Side-chain changes in a minibinder against a pyridoxamine 5'-phosphate oxidase domain protein

A leucine on one of the target's strands stood out in this site: the starting binder paired with its backbone and surrounded it with four hydrophobic side chains. The target was a pyridoxamine 5'-phosphate oxidase N-terminal domain-containing protein from the Terrabacteria group, and the binder was a 70-residue minibinder. All structures and binding outcomes here were predicted by computation, and none was measured.

Target sequence: MAKMAEEVIKAIGEYKPALVATADKNGMPNVSLKGSLRLLDDERVVFVNLRSPRTVKNLQENPFISATAFDPATRKGWRVWGKAEIVTSGALFEKFKKEYAERGTINHVIIINVDEALAF

Starting binder, the first working design: RRRRFELEADLLFPPEELKKMGKKPYWIILIAAVFAMLPDGEEQLRRALKRYGFDPAIQEEAIRLLREYR

Co-folded model of the target and the binder:
């Protein structure tokens, strides 16, 4: 894991939603939109999953993940690459379950342990 | 087989950030632009915005932008 630079941390807070890329064990790609992606700390980001079955299936067999968000008008944004951890129980999961309770029952909390990140 | 282009979208913005949506138009711009590239993107976008509880005014703006980008 690598600590993200301050400019990346700021960019992740500014640019949403994230486009999240995953692949199965054979390399077949998938892209999804995630409105929930945000910092967990200076080495990790987190998002919740409700209705993205290919994303979860891919991450169960291939932990590599990439995400990006940007403003199409200015072309400024961020990118991260890392390895996913799927969380379905425990204190962190229950915290996010409460946070989203009025909008649905989340199925997964997904942590990206960041290996590389940049702002552009 | 065209139905296989359904975009996986969990538009669950953090609750504190959701209330700022009207002051962050580029969030809606990116959503609209992505869905504009899909064959049935307007229908998919309407379902997603309704499902995730966006204000009606935000929904109308997103559809307007989708049609502009199409």
């Amino acid at each position: 894991m690598a600590k993200m630079a301050e400019e990346v941390i700021k960019a992740i807070g500014e640019y949403k939603p994230a486009l999240v890329a995953t692949a199965d064990k054979n390399g077949m790609p998938n892209v999804s939109l995630k409105g929930s992606l945000r910092l967990l700390d200076d080495e990790r980001v987190v998002f919740v999953n409700l209705r993205s079955p290919r994303t979860v299936k891919n991450l169960q067999e291939n932990p590599f993940i990439s995400a990006t968000a940007f403003d199409p008008a200015t072309r400024k944004g961020w990118r991260v690459w890392g390895k996913a951890e799927i969380v379905t129980s425990g204190a962190l999961f229950e915290k996010f379950k409460k946070e989203y309770a009025e909008r649905g029952t989340i199925n997964h909390v997904i942590i990206i342990n960041v290996d590389e990140a940049l702002a552009f | 087989r065209r139905r296989r282009f359904e975009l996986e979208a969990d538009l669950l913005f953090p609750p504190e950030e959701l209330k700022k949506m009207g002051k962050k138009p580029y969030w809606i711009i990116l959503i609209a632009a992505v869905f504009a590239m899909l064959p049935d993107g307007e229908e998919q976008l309407r379902r997603a915005l309704k499902r995730y509880g966006f204000d009606p005014a935000i929904q109308e703006e997103a559809i307007r932008l989708l049609r502009e980008y199409r």

The predicted affinity conferred by p.Leu12Phe trailed that of the working design. In the binder's loop, Leu12 had rested against target Val48, Leu50 and Tyr100, with backbone hydrogen bonds to Ser36 and Tyr100. The variant could not be placed reliably, perhaps because the rigid ring was too bulky.

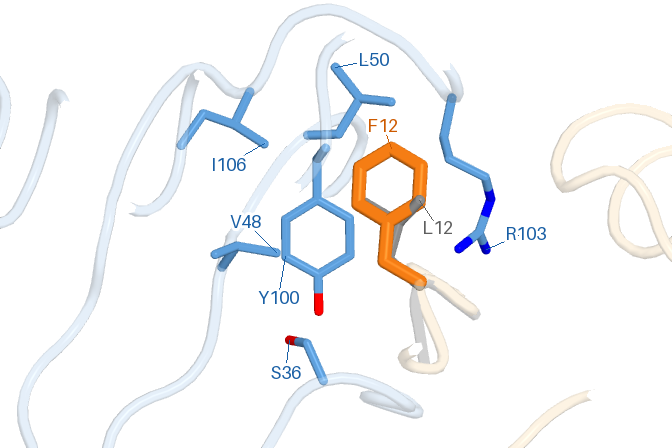
The p.Leu12Phe change, old side chain gray and new orange, with target residues including Val48, Leu50 and Tyr100 in blue. The close-ups each come from a single predicted structure, whose polar contacts are dashed; a bond that most other predictions lack is treated as absent in the text.

Modelled binding after p.Tyr26Pro remained comparable, and the change was not kept. In the second helix, proline gave up tyrosine's hydrogen bonds to target Glu14 and its packing against Glu14, Tyr15 and Asp71, suggesting that these contacts contributed little overall.

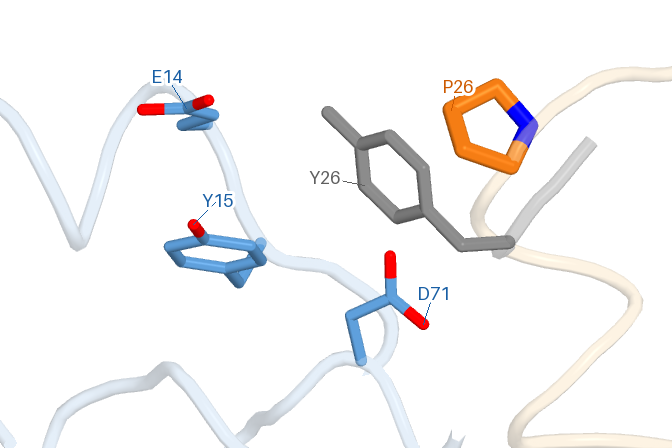
The p.Tyr26Pro change beside target Glu14, Tyr15 and Asp71.

In predicted binding, p.Leu12Gly made the binder superior to the working design, and it was carried forward. Glycine retained only the backbone hydrogen bond to target Tyr100. Leucine may have crowded this spot at a cost that outweighed its packing.

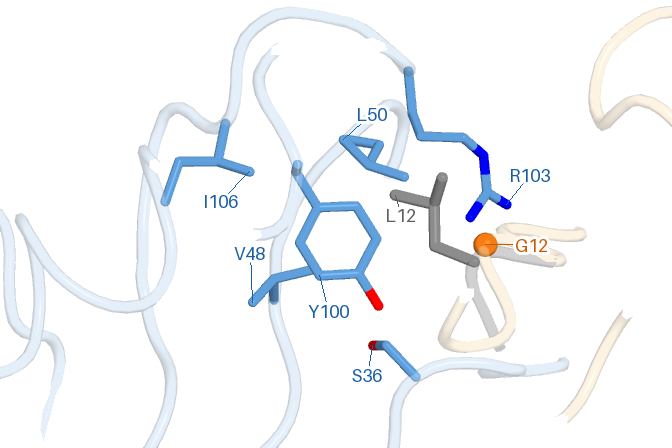
The p.Leu12Gly change near target Ser36, Leu50 and Tyr100.

The p.Pro15Asp variant's computed affinity decreased. Proline, in the first helix, had only grazed target Glu99 and Arg103, whereas aspartate formed a salt bridge with Arg103. Proline's backbone rigidity was possibly worth more than that ion pair.

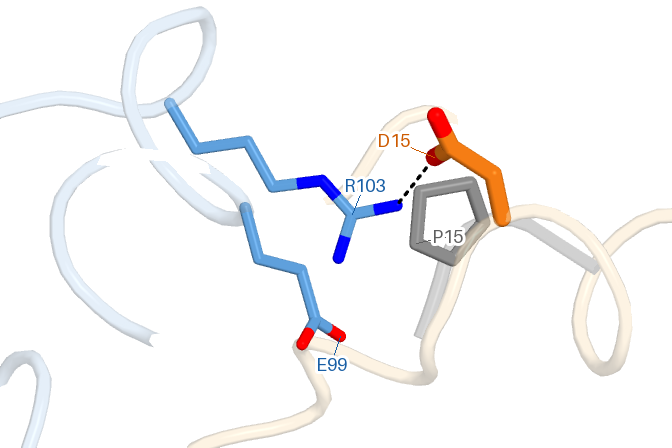
The p.Pro15Asp change with target Glu99 and Arg103.

For p.Gly12Ala, p.Ile29Arg and p.Leu30Met together, the predicted verdict was an improved binder, which became the working design. Alanine restored the backbone bond to target Ser36 and contact with Leu50. In the second helix, arginine still met target Pro72, while reaching Ala73 and pairing its charge with Asp71. Flexible methionine kept target Pro17 and Phe70 and exchanged Pro72 for Leu19. This variant alone could not apportion the credit.

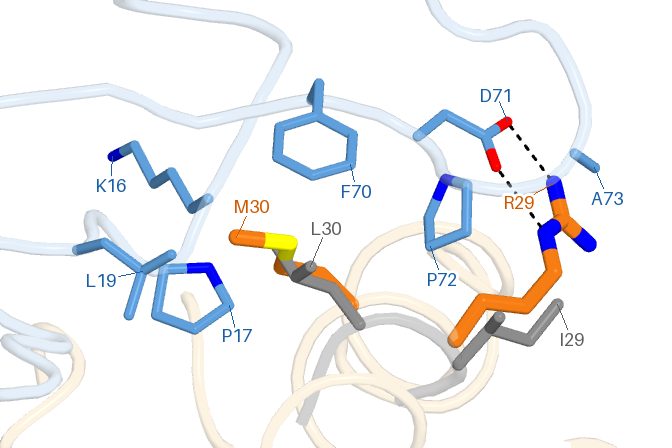
The p.Ile29Arg and p.Leu30Met changes against target Pro17, Leu19, Phe70 and Asp71.

After p.Leu7Asn, p.Asp10Ser and p.Arg29Asn, expected affinity was far lower, and no dependable binding geometry emerged. The replaced leucine had covered target Leu33, the aspartate had hydrogen-bonded to the target's Leu50 to Ser52 loop, and the arginine had paired with target Asp71. Any of these losses could have mattered.

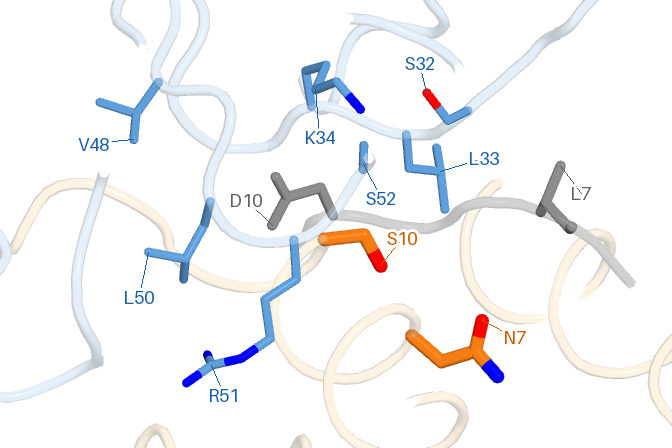
The p.Leu7Asn and p.Asp10Ser changes near target Leu33, Lys34 and Ser52.

The predicted affinity conferred by p.Ala12Ser fell far below that of the working design. Serine leaned on target Tyr100 but lost the Ser36 backbone bond and the Leu50 contact. A hydroxyl, costly to strip of water, probably suited this largely hydrophobic spot poorly.

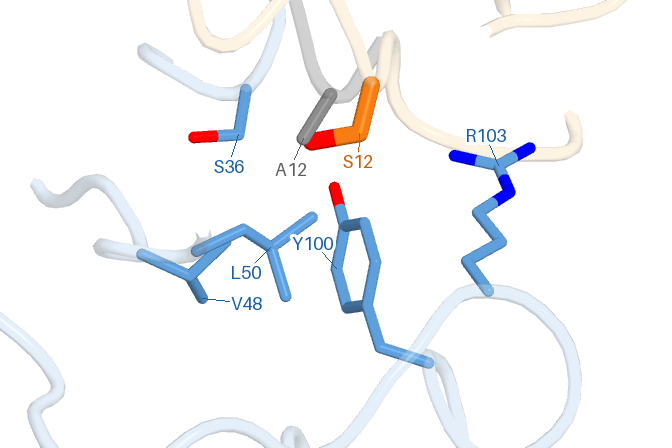
The p.Ala12Ser change among target Ser36, Leu50 and Tyr100.

Modelled binding after p.Pro15Leu, p.Glu16Lys and p.Tyr26Leu deteriorated sharply. Binder position 15 shifted from target Glu99 to Arg103, and position 16 made no lasting contact before or after. Binder Leu26 preserved tyrosine's packing without its hydrogen bond to target Glu14. Losing proline again was a plausible cause, though it was not isolated here.

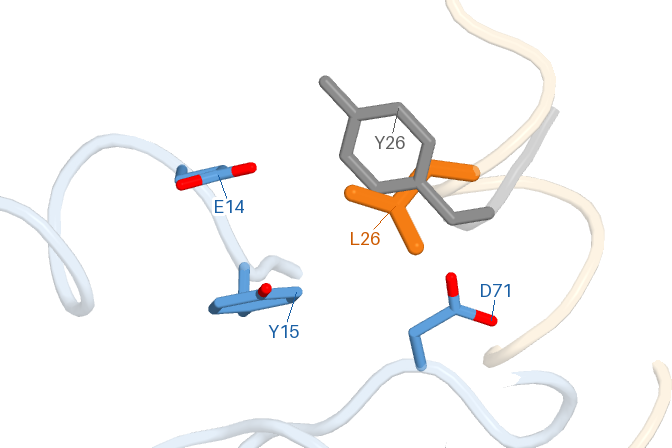
The p.Tyr26Leu change beside target Glu14, Tyr15 and Asp71.

In predicted binding, p.Ala12Gly, p.Tyr26Lys and p.Trp27His left the binder on par with the working design, which was retained. Glycine lost target Ser36 and Leu50, while lysine formed a salt bridge with target Glu14. Histidine bonded to the target backbone at Lys16, where tryptophan had used Glu14. Gains and losses may have cancelled.

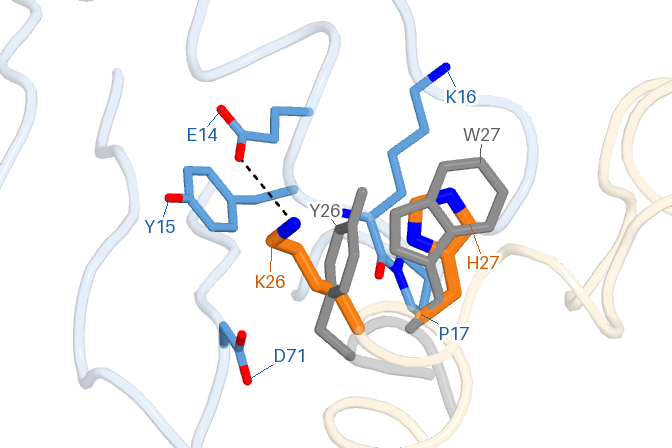
The p.Tyr26Lys and p.Trp27His changes near target Glu14, Tyr15 and Lys16.

With p.Phe13Trp, p.Tyr26Lys and p.Met30Ile, computed affinity decreased greatly. In the loop, tryptophan kept phenylalanine's contacts with target Pro17 and Gly35 and added Lys16. Lysine paired with target Glu14 but left Asp71, and branched isoleucine touched target Pro72 instead of Leu19. Crowding by the larger ring or the loss of methionine's reach might have contributed.

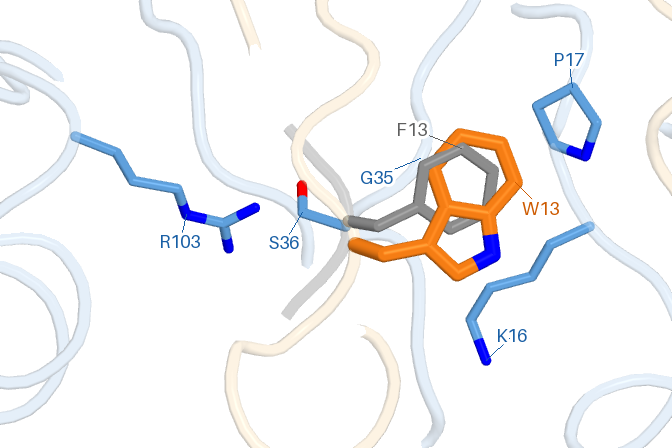
The p.Phe13Trp change against target Lys16, Pro17 and Gly35.

For p.Ala12Tyr, p.Pro14Glu and p.Val34Tyr, the predicted verdict was a severely impaired binder. Binder Tyr12 gained packing, including target Val48 and Ile106, and bonded to the backbone of Tyr100, Arg103 and Gly104. The new loop glutamate paired with target Arg38 but approached the like-charged Glu99. Binder Tyr34 met target Leu19 and Leu33, as valine had. Strain or repulsion may have outweighed the added contacts.

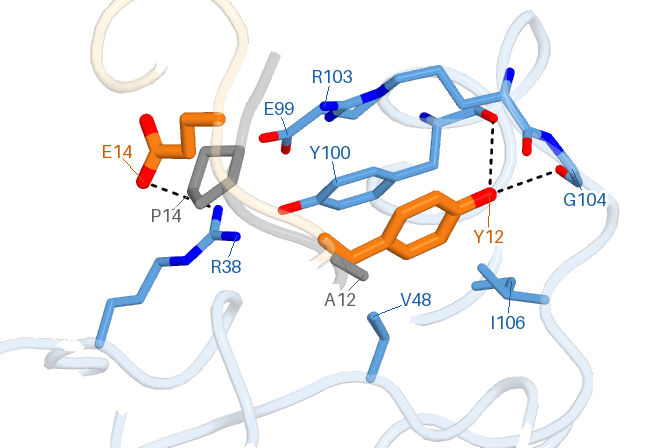
The p.Ala12Tyr and p.Pro14Glu changes among target Arg38, Glu99, Tyr100 and Arg103.

After p.Ala12Gly alone, expected affinity was far lower. Without the methyl group, the contact with target Leu50 and the Ser36 backbone bond disappeared. Alanine probably filled a small space while steadying the loop. The result also implied that p.Tyr26Lys and p.Trp27His, taken together, had earlier compensated for glycine.

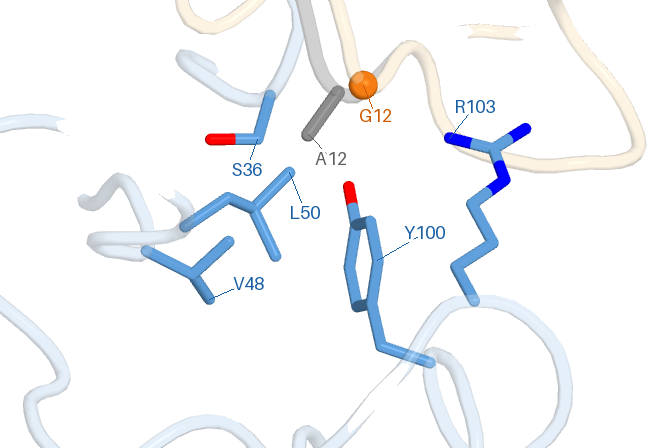
The p.Ala12Gly change near target Ser36, Leu50 and Tyr100.

The predicted affinity conferred by p.Arg51Tyr trailed that of the working design. This third-helix arginine had lain against the target's own Arg51, and tyrosine kept the contact while removing the apparent repulsion. Binder Asp10 lost some contact with target Ser52, but the contacts offered no clear explanation.

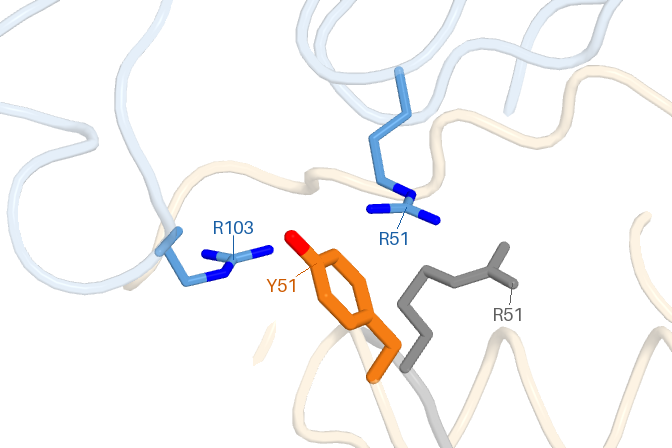
The binder's p.Arg51Tyr change beside target Arg51 and Arg103.

Modelled binding after p.Val34Ile deteriorated greatly. From the second helix, valine had touched both target Leu19 and Leu33, while isoleucine touched only Leu33. Both side chains are hydrophobic and branched, so the extra carbon probably disturbed a close fit.

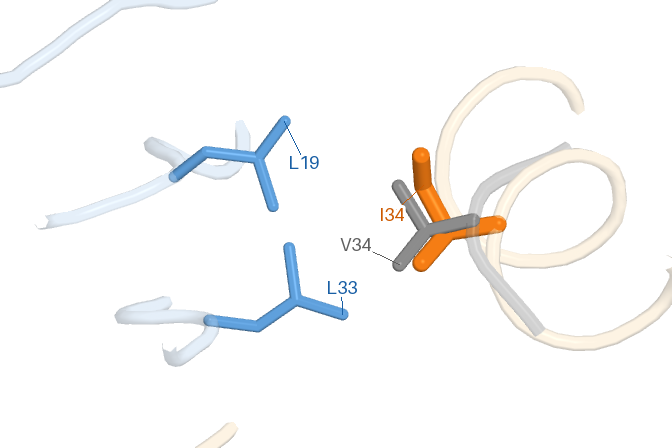
The p.Val34Ile change against target Leu19 and Leu33.

In predicted binding, p.Ala9Ile, p.Tyr52Asn and p.Tyr69Leu made the binder inferior to the working design. In the loop, isoleucine made fuller contact with target Leu33. The tyrosines, in the third and fourth helices, had only brushed the target, and their replacements did no more. The contacts left the decline unexplained, though an effect on the binder's own fold was possible.

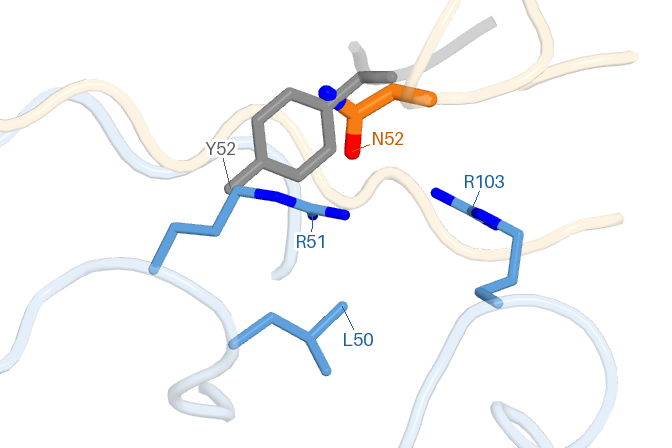
The p.Tyr52Asn change near target Leu50, Arg51 and Arg103.

With p.Ala9Pro, p.Ala12Leu and p.Leu18Ala, computed affinity decreased steeply. Proline, like alanine, hardly met target Leu33, and binder position 18 lost its faint contact with target Arg103. Binder Leu12 added packing against target Val48, Tyr100 and Arg103. Crowding there would fit the earlier variants, although proline could also have distorted the loop.

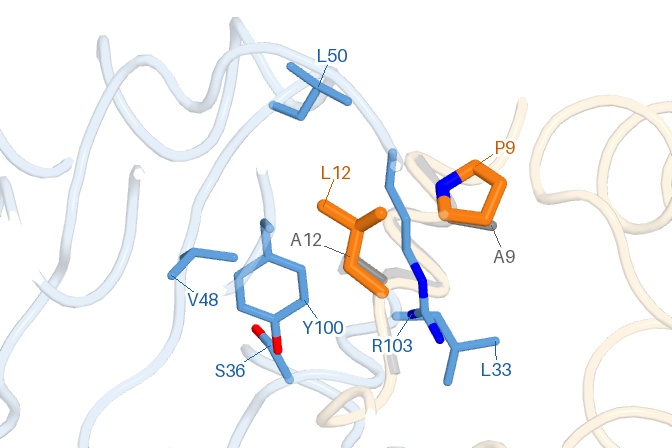
The p.Ala9Pro and p.Ala12Leu changes among target Leu33, Val48 and Tyr100.

For p.Glu17Asp, p.Leu18Phe and p.Tyr26Ala, the predicted verdict was an improved binder, and all three changes entered the working design. In the first helix, the shorter aspartate kept the salt bridge to target Lys16, and phenylalanine merely skimmed target Arg103, as leucine had. Alanine gave up target Glu14 and Tyr15 but still touched Asp71. These contacts did not account for the gain, and no single change could be credited.

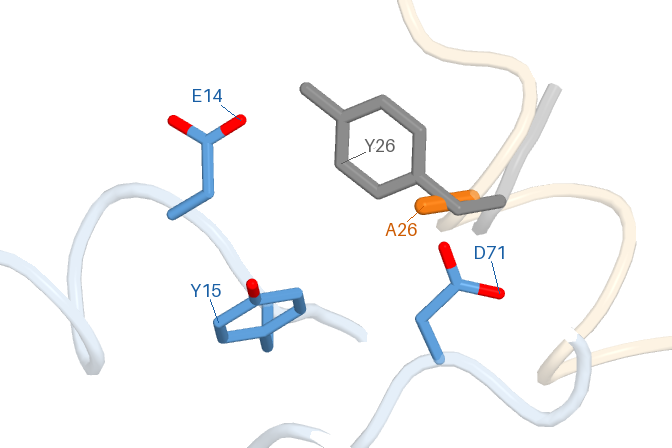
The p.Tyr26Ala change beside target Glu14, Tyr15 and Asp71.

After p.Glu8Met, p.Ile31Tyr and p.Ala33Glu, expected affinity was far lower, and the binder's placement became uncertain. The loop glutamate had hydrogen-bonded to target Asn30, Thr55 and the backbone of Arg54 and Thr55, a network that methionine could hardly reproduce. The other changes put bulk where the binder had met target Pro17 and charge where it had met Pro72.

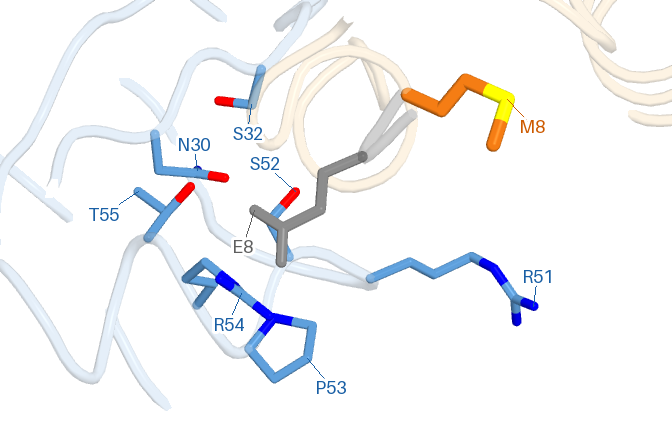
The p.Glu8Met change, laid onto the earlier design's pose, near target Asn30, Arg54 and Thr55.

The predicted affinity conferred by p.Asp10Phe, p.Pro14Tyr and p.Trp27Ile lagged far behind that of the working design, with no trustworthy model of the complex. Aspartate had paired with target Lys34 and bonded to the Leu50 to Ser52 loop, polar work that a phenyl ring cannot do. Proline had rested on target Arg38, and tryptophan had engaged target Glu14, Tyr15 and Lys16, so the cause remained unassigned.

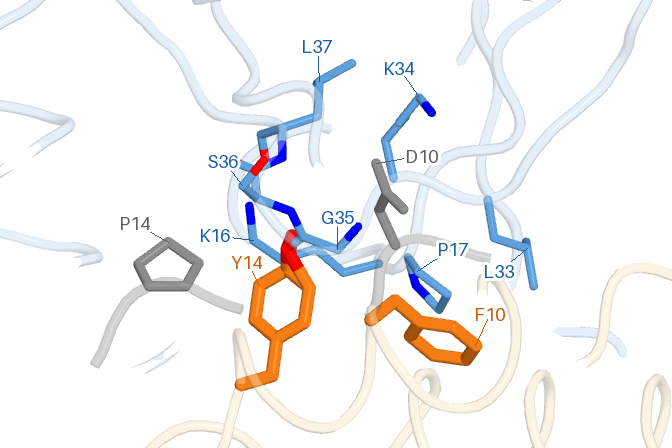
The p.Asp10Phe and p.Pro14Tyr changes near target Leu33, Lys34, Gly35 and Ser36.

The best design overall carried p.Leu12Ala, p.Glu17Asp, p.Leu18Phe, p.Tyr26Ala, p.Ile29Arg and p.Leu30Met, and its predicted binding was far better than that of the starting binder.

Final sequence: RRRRFELEADLAFPPEDFKKMGKKPAWIRMIAAVFAMLPDGEEQLRRALKRYGFDPAIQEEAIRLLREYR

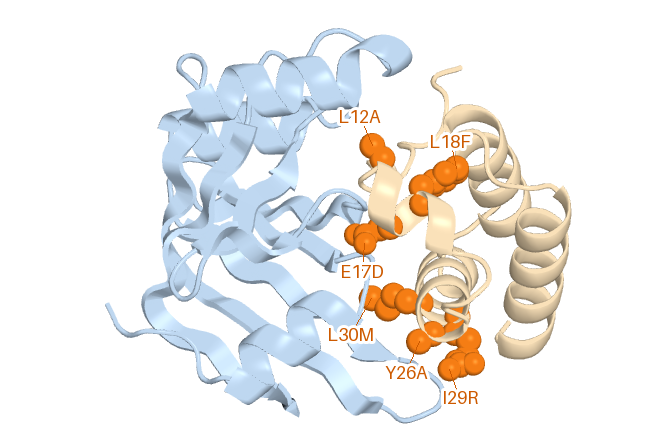
The final complex, with the target pale blue, the binder pale orange and side chains that differ from the start as orange spheres.

The predictions favored a binder loop that paired its backbone with target Leu33 and Gly35, with binder Glu8 and Asp10 supplying hydrogen-bonding carboxylates and Leu7, Leu11 and Phe13 supplying hydrophobic packing. Variants lacking either acid could not be placed reliably, although each carried other changes too. Single changes gave the firmest preferences on the binder: alanine at 12, proline over aspartate at 15, valine over isoleucine at 34 and arginine over tyrosine at 51.

In the binder's helices, the favored combination included an acid at 17 facing target Lys16, arginine at 29 facing target Asp71, and methionine at 30 spanning target Pro17, Leu19 and Phe70, while position 26 needed no aromatic ring. The predictions argued against bulk, a hydroxyl or glycine in place of the binder's Ala12, against enlarging its Val34, and against assuming that an added contact or salt bridge would make a better design.